A minibinder against a ChsH2 OB-fold domain

The surface the binder covers is a set of beta strands, rich in aromatic and aliphatic side chains and bordered by loops. It belongs to a ChsH2 C-terminal OB-fold domain-containing protein from Actinomycetota, and the sequence used may be one domain of that protein. All structures and binding outcomes here are computed predictions, and none has been measured in an experiment.

Target: MSKNRIPAADGMFTMDFENPQLIGGRSKSTGSYYFPKDLSGSDPAGGTCEDREEVFLSTVGTIWSYTTASYPPALPYQIVEPFEPFVISAVELEKENIVVCGQMMPGIDVGDINVGTKVKLALDVLYEDEENEHIVWKWDLL

Starting binder: SNFLQIVFFIPGRVYTFILRDPKSEENKEEIRREFKEILDSFSDEELSEEEKEDYLKLLDRILEQQ

In silico complex, binder last:
């Protein structure tokens, strides 16, 4: 029996592991990008929220900041012993003016990256339970 | 444009923050306060104190870029 792969957050990204895409919105009246597509509230650029079209965001971005998690994550993310540290990066999508934070793919260490490093969108298992693998976006080295 | 979106995935949910007028120290402080309130709403089983501290550091470094 293999576990089902389901997104850890609905409607935020496509489930194509070879060519993943973040699902955003673009206002037709202002040209501003939003993530998620249906982000509520007034349009910060002064347009309307009713005219957004679905768009796929840039898949390559630039690390603006990062930090390490050197301790076991809390439940439900507690998974495997021994615990392996991971890196969380804040990645700027310049075209969209959006910073998207996410873990780096497993095995990538702070010694592999710097502020300004270019990275690409990836999908990976965030955690699993008895029935499912829960998938989230991550960032990978180019 | 005169705003920045900052998107986090934190246990089971996506949070998007809009920083209007990104050079405004008042607006930066407001976003930080809002984020800390969200982090503090998680139980220790959901998000440890160390994880909360790491998320705050990440945000602080993003805000320093502005």
């Amino acid at each position: 029996m293999s576990k089902n792969r389901i997104p850890a957050a609905d409607g935020m990204f496509t489930m194509d592991f070879e060519n993943p895409q973040l699902i955003g919105g673009r206002s037709k009246s202002t040209g501003s990008y939003y993530f998620p597509k249906d982000l509520s509230g007034s349009d910060p650029a002064g347009g309307t929220c009713e005219d957004r079209e679905e768009v796929f965001l840039s898949t390559v971005g630039t690390i603006w900041s990062y930090t390490t998690a050197s301790y076991p994550p809390a439940l439900p993310y507690q998974i495997v012993e021994p615990f392996e540290p991971f890196v969380i990066s804040a990645v700027e999508l310049e075209k969209e003016n959006i910073v998207v934070c996410g873990q780096m793919m497993p095995g990538i260490d702070v010694g592999d990256i710097n502020v300004g490093t270019k990275v690409k969108l990836a999908l990976d298992v965030l955690y699993e339970d008895e029935e499912n693998e829960h998938i989230v976006w991550k960032w990978d080295l180019l | 444009s005169n705003f920045l979106q900052i998107v986090f995935f934190i246990p089971g949910r996506v949070y998007t923050f809009i920083l209007r007028d990104p050079k405004s120290e008042e607006n930066k402080e407001e976003i930080r306060r809002e984020f800390k309130e969200i982090l503090d709403s998680f139980s220790d089983e959901e998000l440890s104190e160390e994880e909360k501290e790491d998320y705050l550091k990440l945000l602080d470094r993003i805000l320093e870029q502005q």

The 66-residue binder pairs its first strand with the backbone of target V99 and C101. Its second strand runs past target F35, L39 and P44, and its second helix lies along target W64 to A74. Each variant is made from, and compared with, the best design so far, called the reference.

The first variant, F3Y+D54T+K57E, ranks higher than the start and becomes the reference. In the first strand, the hydroxyl of Y3 turns a packing contact with target S32 into a hydrogen bond. In the second helix, position 54 trades a hydrogen bond to target Y71 for contact with target A69, and E57 gains a bond to target T67. No substitution can be credited alone.

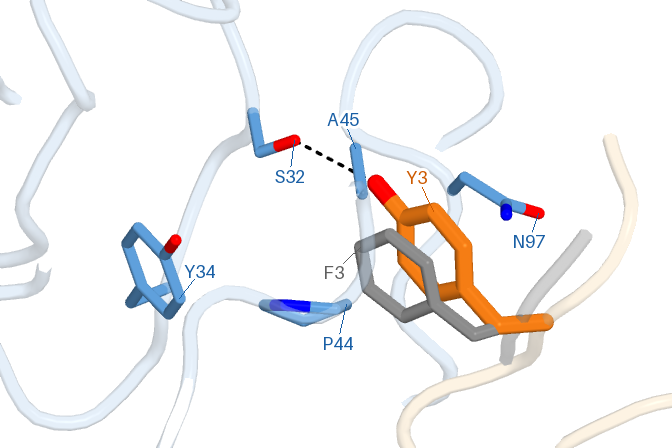
F3Y near target S32, P44 and N97, with the old side chain gray, the new one orange and target residues blue. Each close-up shows one of several predicted models, with close polar atoms joined by dashes; only those that persist from model to model count as bonds in the text.

Q5W is predicted to diminish binding sharply. The glutamine, in the first strand, hydrogen bonds to the backbone of target Y33 and F35. Tryptophan keeps the strand pairing and adds contact with target Y34, L39 and P44, but loses those bonds. Extra nonpolar surface apparently cannot replace an amide that satisfies the target's backbone.

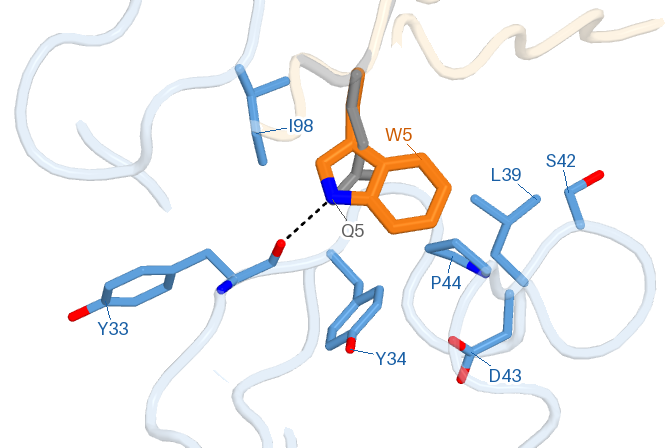
Q5W among target Y33, Y34, L39, P44 and I98.

L4Q ranks level with the reference and is not kept. Glutamine lies against target W64 and V99 as leucine does, suggesting that its methylene groups supply enough nonpolar surface at this first-strand position.

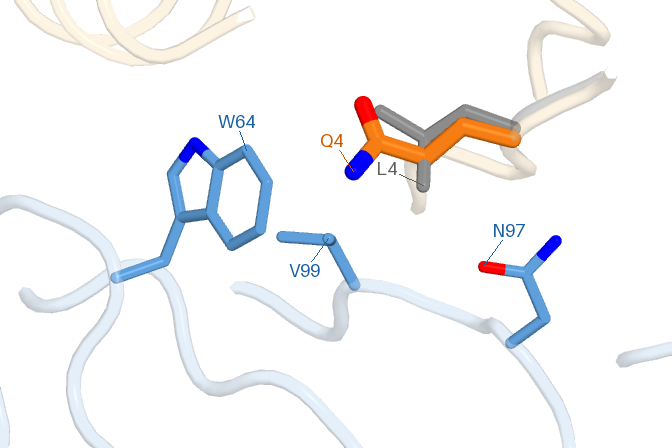
L4Q beside target W64, N97 and V99.

L4N+V7M+F8V is a far poorer predicted binder. In the reference these first-strand residues meet target W64, V99, F35 and C101, and V7 takes part in the strand pairing. The variant cannot be placed reliably, so a disturbed fit along this strand is only a plausible explanation.

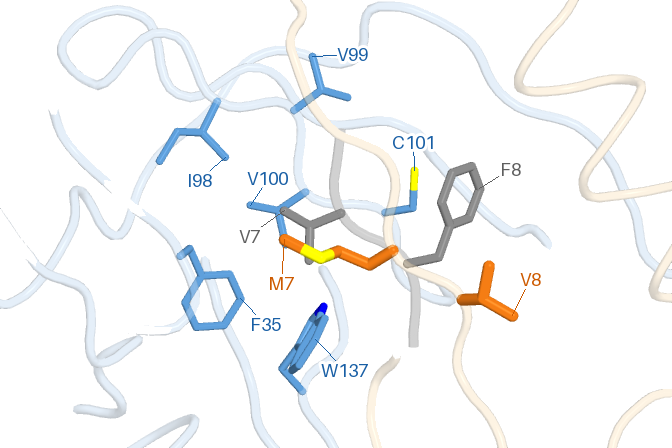
V7M+F8V laid onto the earlier design's pose, near target F35, V99, C101 and W137.

Y3F+E49Q+R61K leaves predicted affinity about the same, and the reference stands. F3 gives up the hydrogen bond to target S32 but rests against it and target Y34. In the second helix, position 49 stays off the interface, and lysine preserves arginine's bond to the backbone of target Y66. The Y3 hydroxyl looks dispensable.

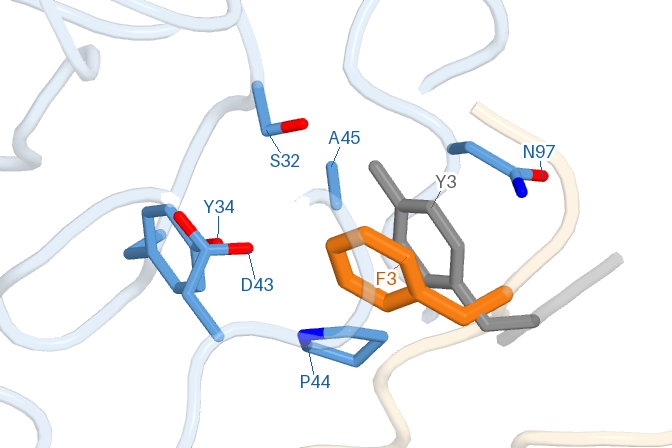
Y3F beside target S32, Y34, P44 and N97.

Q5K+V7A+L58F ranks far lower. K5 still bonds to the backbone of target Y33 but no longer to that of F35, and A7 offers target F35 a smaller side chain. In the second helix, F58 occupies leucine's site around target I88 and A90 and also reaches target S89. The strand substitutions may be the costly ones, though none is tested alone.

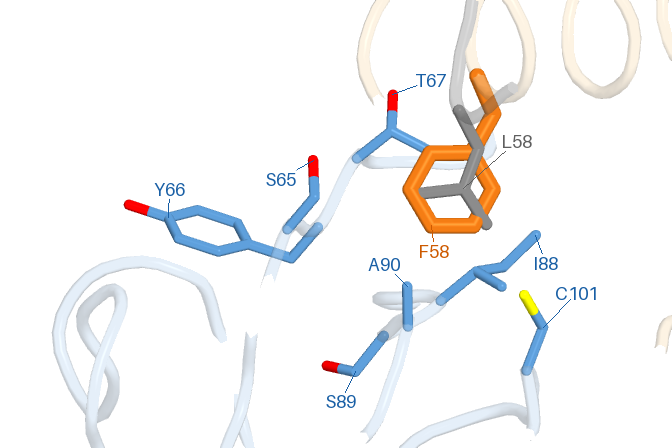
L58F among target Y66, T67, I88, S89 and A90.

E45I is expected to reduce affinity greatly. This loop glutamate only grazes target A74 and L75, and isoleucine is similarly marginal at target L75 and P76. Elsewhere, binder L4, V14 and R20 lose interactions with target W64, W137 and P44, respectively. The local contacts do not explain so large an effect.

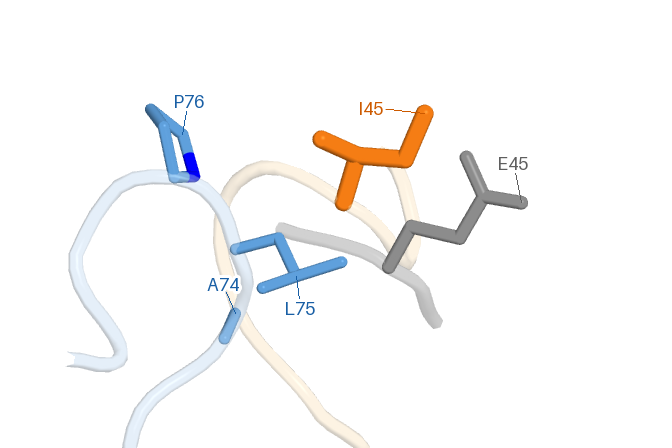
E45I near target A74, L75 and P76.

With I6A+E50K+E51R, the design ranks much worse. A6 meets target V99, and K50 keeps the contact with target Y71. Position 51, however, leaves target P73 and the backbone of A74 for target F86 and the backbone of E84, while binder Y3 loses its hydrogen bonds. The charge reversals may shift how the second helix sits, although I6A could also contribute.

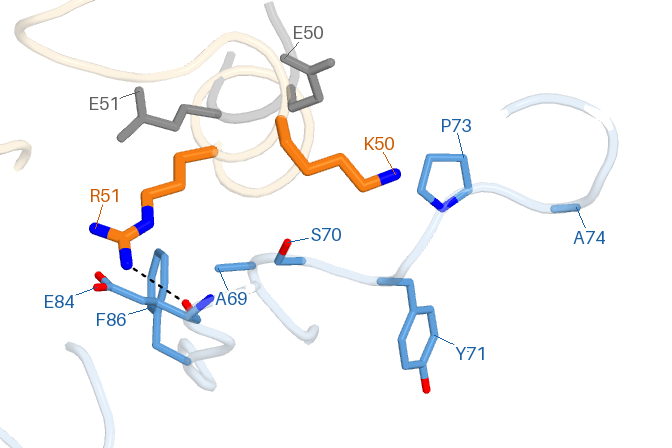
E50K+E51R near target Y71, P73, A74, E84 and F86.

Y3F+F9K+Y15F+N27Q is predicted to diminish binding greatly, and yields no dependable model of the complex. In the reference, first-strand F9 fills a nonpolar site formed by target A8, A9, L126, V136 and W137. Y3F is tolerated in an earlier variant, and binder Y15 and N27 make no lasting target contact, so a charged lysine in that site is the likeliest cause.

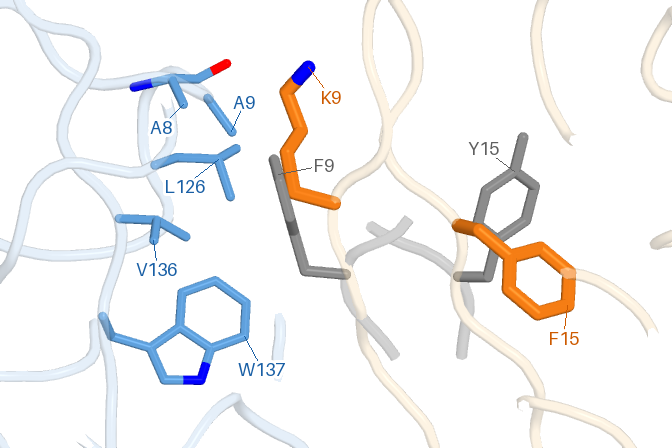
F9K+Y15F with target A8, A9, L126, V136 and W137.

I6V+L58P+Q66E ranks far below the reference, with its position on the target uncertain. Binder I6 and Q66 only brush the target in the reference, whereas L58 sits well within the interface. Proline lacks the backbone hydrogen that a helix needs, so it may distort the second helix.

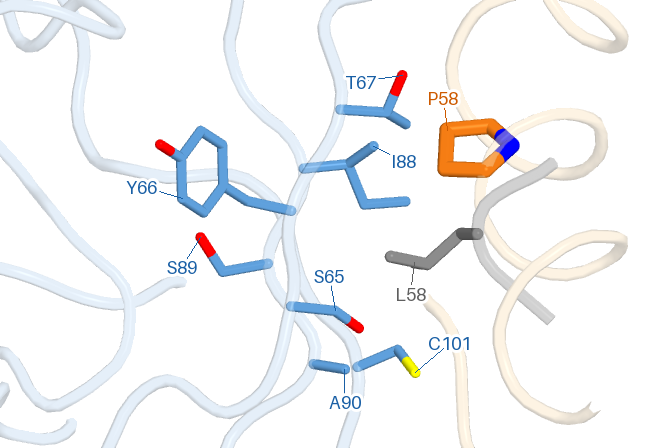
L58P laid onto the earlier design's pose, near target Y66, T67, I88 and A90.

Y3L+D44W+R61E+Q65S is a much poorer predicted binder. It replaces the ring beside target P44 and the arginine bonded to the backbone of target Y66, along with peripheral residues near target A74 and W64. No trustworthy arrangement emerges, so the loss cannot be traced to a particular contact.

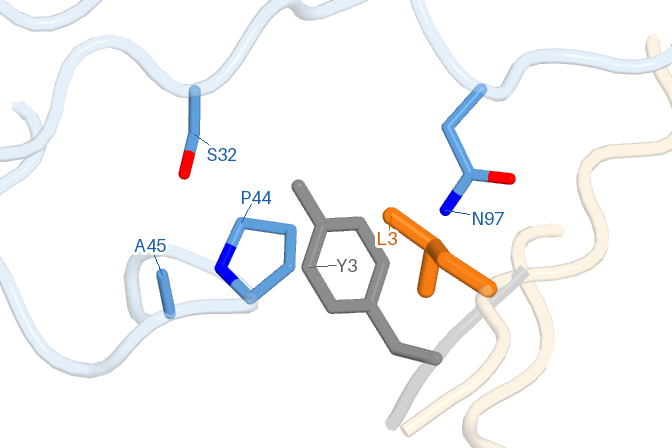
Y3L laid onto the earlier design's pose, near target S32, P44, A45 and N97.

F9H+T16R+R20L is expected to reduce affinity substantially. The more polar H9 keeps contact with target V136 and W137 but loses target A8, A9 and L126. In the second strand, R16 exchanges threonine's bond to the backbone of target F35 for one to target S40, and brings its positive charge close to target R52. L20 cannot make arginine's bond to the backbone of target P44. Each could contribute.

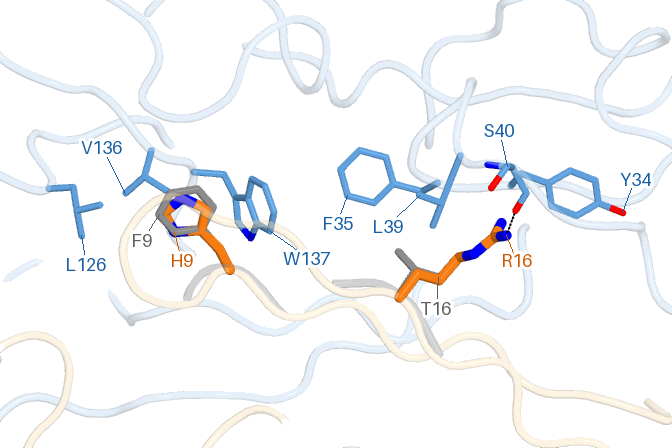
F9H+T16R with target F35, L39, S40, V136 and W137.

V7W ranks far worse. Valine fits against target F35 while its backbone pairs with target V99 and C101. The variant has no reliable placement, but a reasonable inference is that the large indole ring cannot fit while the strands stay paired.

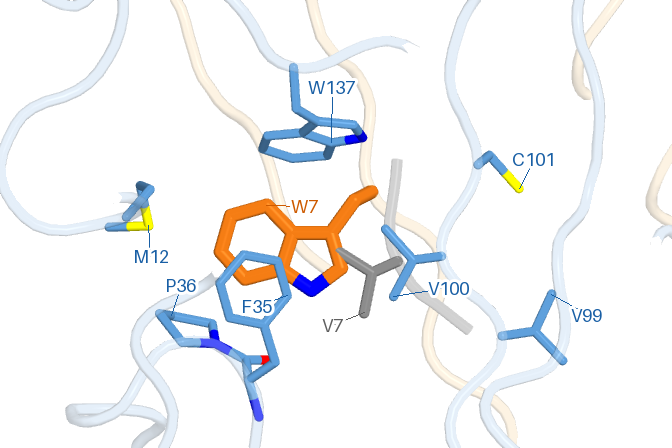
V7W laid onto the earlier design's pose, near target M12, F35, V100 and W137.

R13E is predicted to boost binding and is carried into the reference. Neither side chain at this second-strand position makes a steady contact with the target. Neighbouring V14 gains contact with target F35 and binder E57 settles against target T67, while binder Y3 and P11 lose interactions with target S32 and Y77. The charge reversal may act indirectly, but the contacts do not establish how.

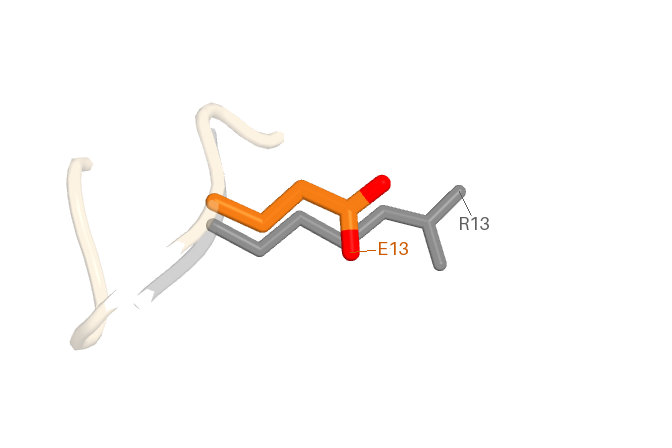
R13E, with no target residue close enough to be drawn.

Q5E+L58V+Q65N ranks lower. E5 retains a bond to the backbone of target F35 but loses the one to Y33, consistent with a carboxylate's inability to donate hydrogen bonds. V58 touches target T67 and I88 but falls short of target Y66, A90 and C101. N65 preserves the bond to the backbone of target W64.

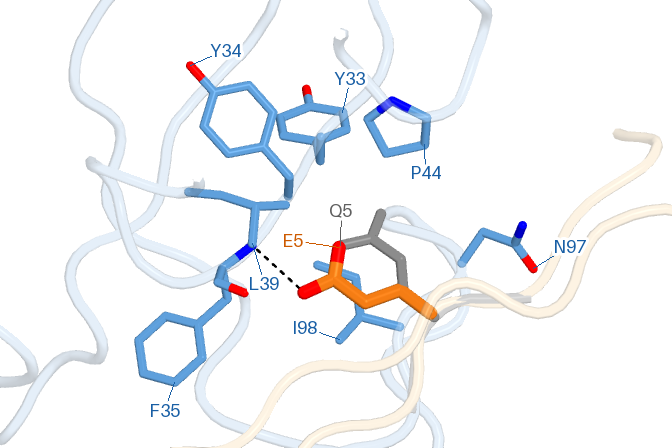
Q5E among target Y33, Y34, F35 and I98.

L58S has no appreciable effect on predicted affinity and is not adopted. Serine gives up leucine's packing against target Y66, I88, A90 and C101, while binder I62 gains contact and a backbone hydrogen bond with target W64, perhaps in compensation. Bulk at position 58 thus seems unnecessary, which points toward Q5E as the liability in the preceding variant.

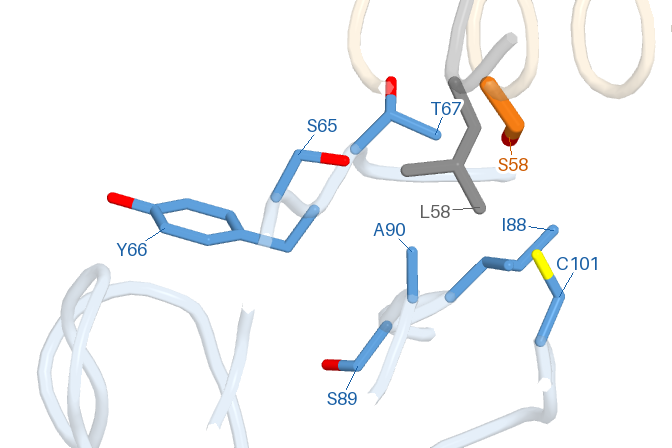
L58S near target S65, T67, I88 and A90.

Y3F+D21E+F42Y ranks about equally, leaving the reference unchanged. F3 keeps the contacts with target P44 and N97 and adds target S32, Y34 and A45. Loop positions 21 and 42 stay off the interface, so these conservative substitutions seem to disturb little.

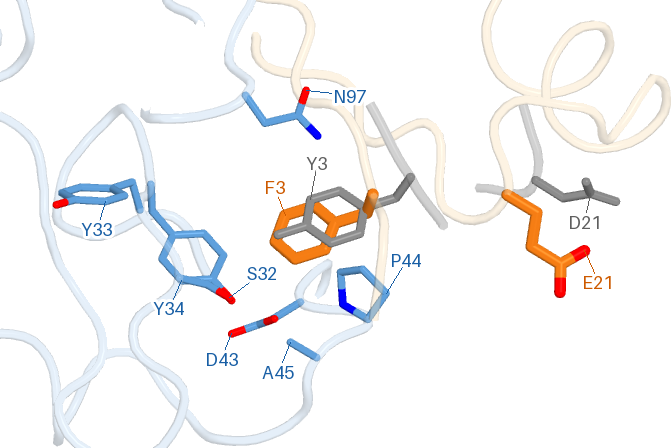
Y3F+D21E with target S32, Y34, P44, A45 and N97.

P11G+E29R+R61K+Q65R is expected to enhance affinity and becomes the reference. R65 keeps the bond to the backbone of target W64 and now also lies against that residue, a pairing that suits arginine and tryptophan. K61 retains the bond to target Y66 and adds one from its backbone to target S65. Loop residue G11 loses proline's contact with target L126, and first-helix position 29 remains off the interface. The gains around target W64 are a plausible cause, but no variant isolates them.

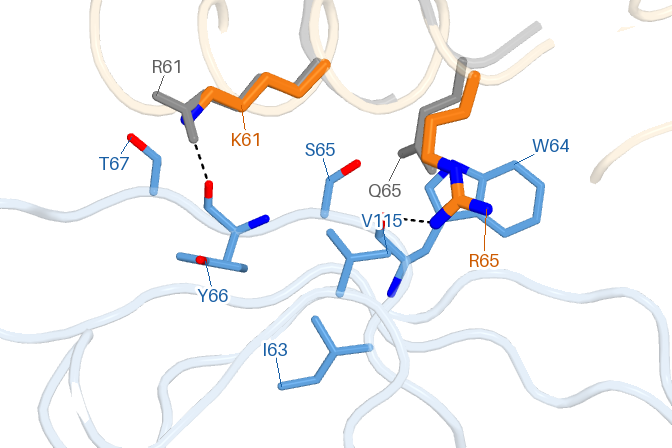
R61K+Q65R beside target W64, S65 and Y66.

Y3I is a comparable predicted binder and is not kept. Isoleucine loses the contact with target A45 but still meets target P44, and its backbone still bonds to target N97. An aromatic ring appears unnecessary here.

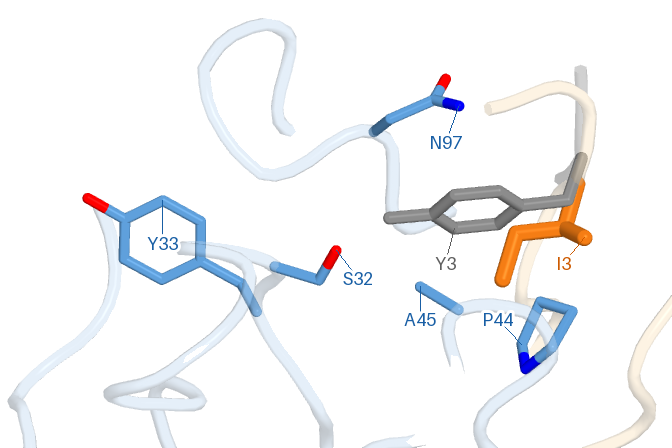
Y3I near target S32, P44, A45 and N97.

The best design overall carries F3Y+P11G+R13E+E29R+D54T+K57E+R61K+Q65R. It ranks far higher than the start, and its interface is predicted with confidence.

Final binder: SNYLQIVFFIGGEVYTFILRDPKSEENKREIRREFKEILDSFSDEELSEEEKETYLELLDKILERQ

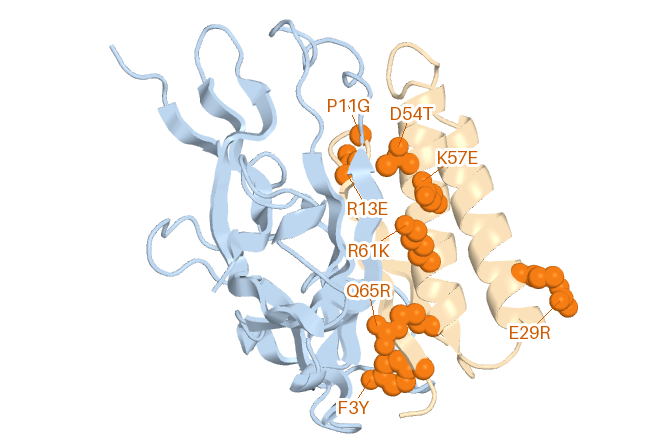
The whole final complex, with the target pale blue, the binder pale orange and the side chains that differ from the start as orange spheres.

The predictions favor a binder whose first strand pairs with target V99 and C101 and presents well-matched side chains: glutamine at position 5 for the backbone of target Y33 and F35, a compact valine at 7 against target F35, and phenylalanine at 9 in the nonpolar site around target L126 and W137. On the second strand, the best design keeps T16 and R20 bonded to the target's backbone. Its second helix offers E50 and E51 to the target loop from Y71 to A74, E57 to target T67, and long basic side chains at 61 and 65 to target W64 through Y66. Apart from positions 5 and 7, these preferences rest on combined substitutions. Glutamate is also favored at binder positions 13 and 45, despite little direct contact.

There is more latitude at binder position 3, which accepts tyrosine, phenylalanine or isoleucine, at 4, which accepts glutamine, and at 58, which accepts serine. The predictions clearly disfavor tryptophan at 5 or 7 and isoleucine at 45. With less certainty, they argue against charge at 5, polar or charged residues at 9, positive charge at 16, 50 and 51, and proline within the second helix.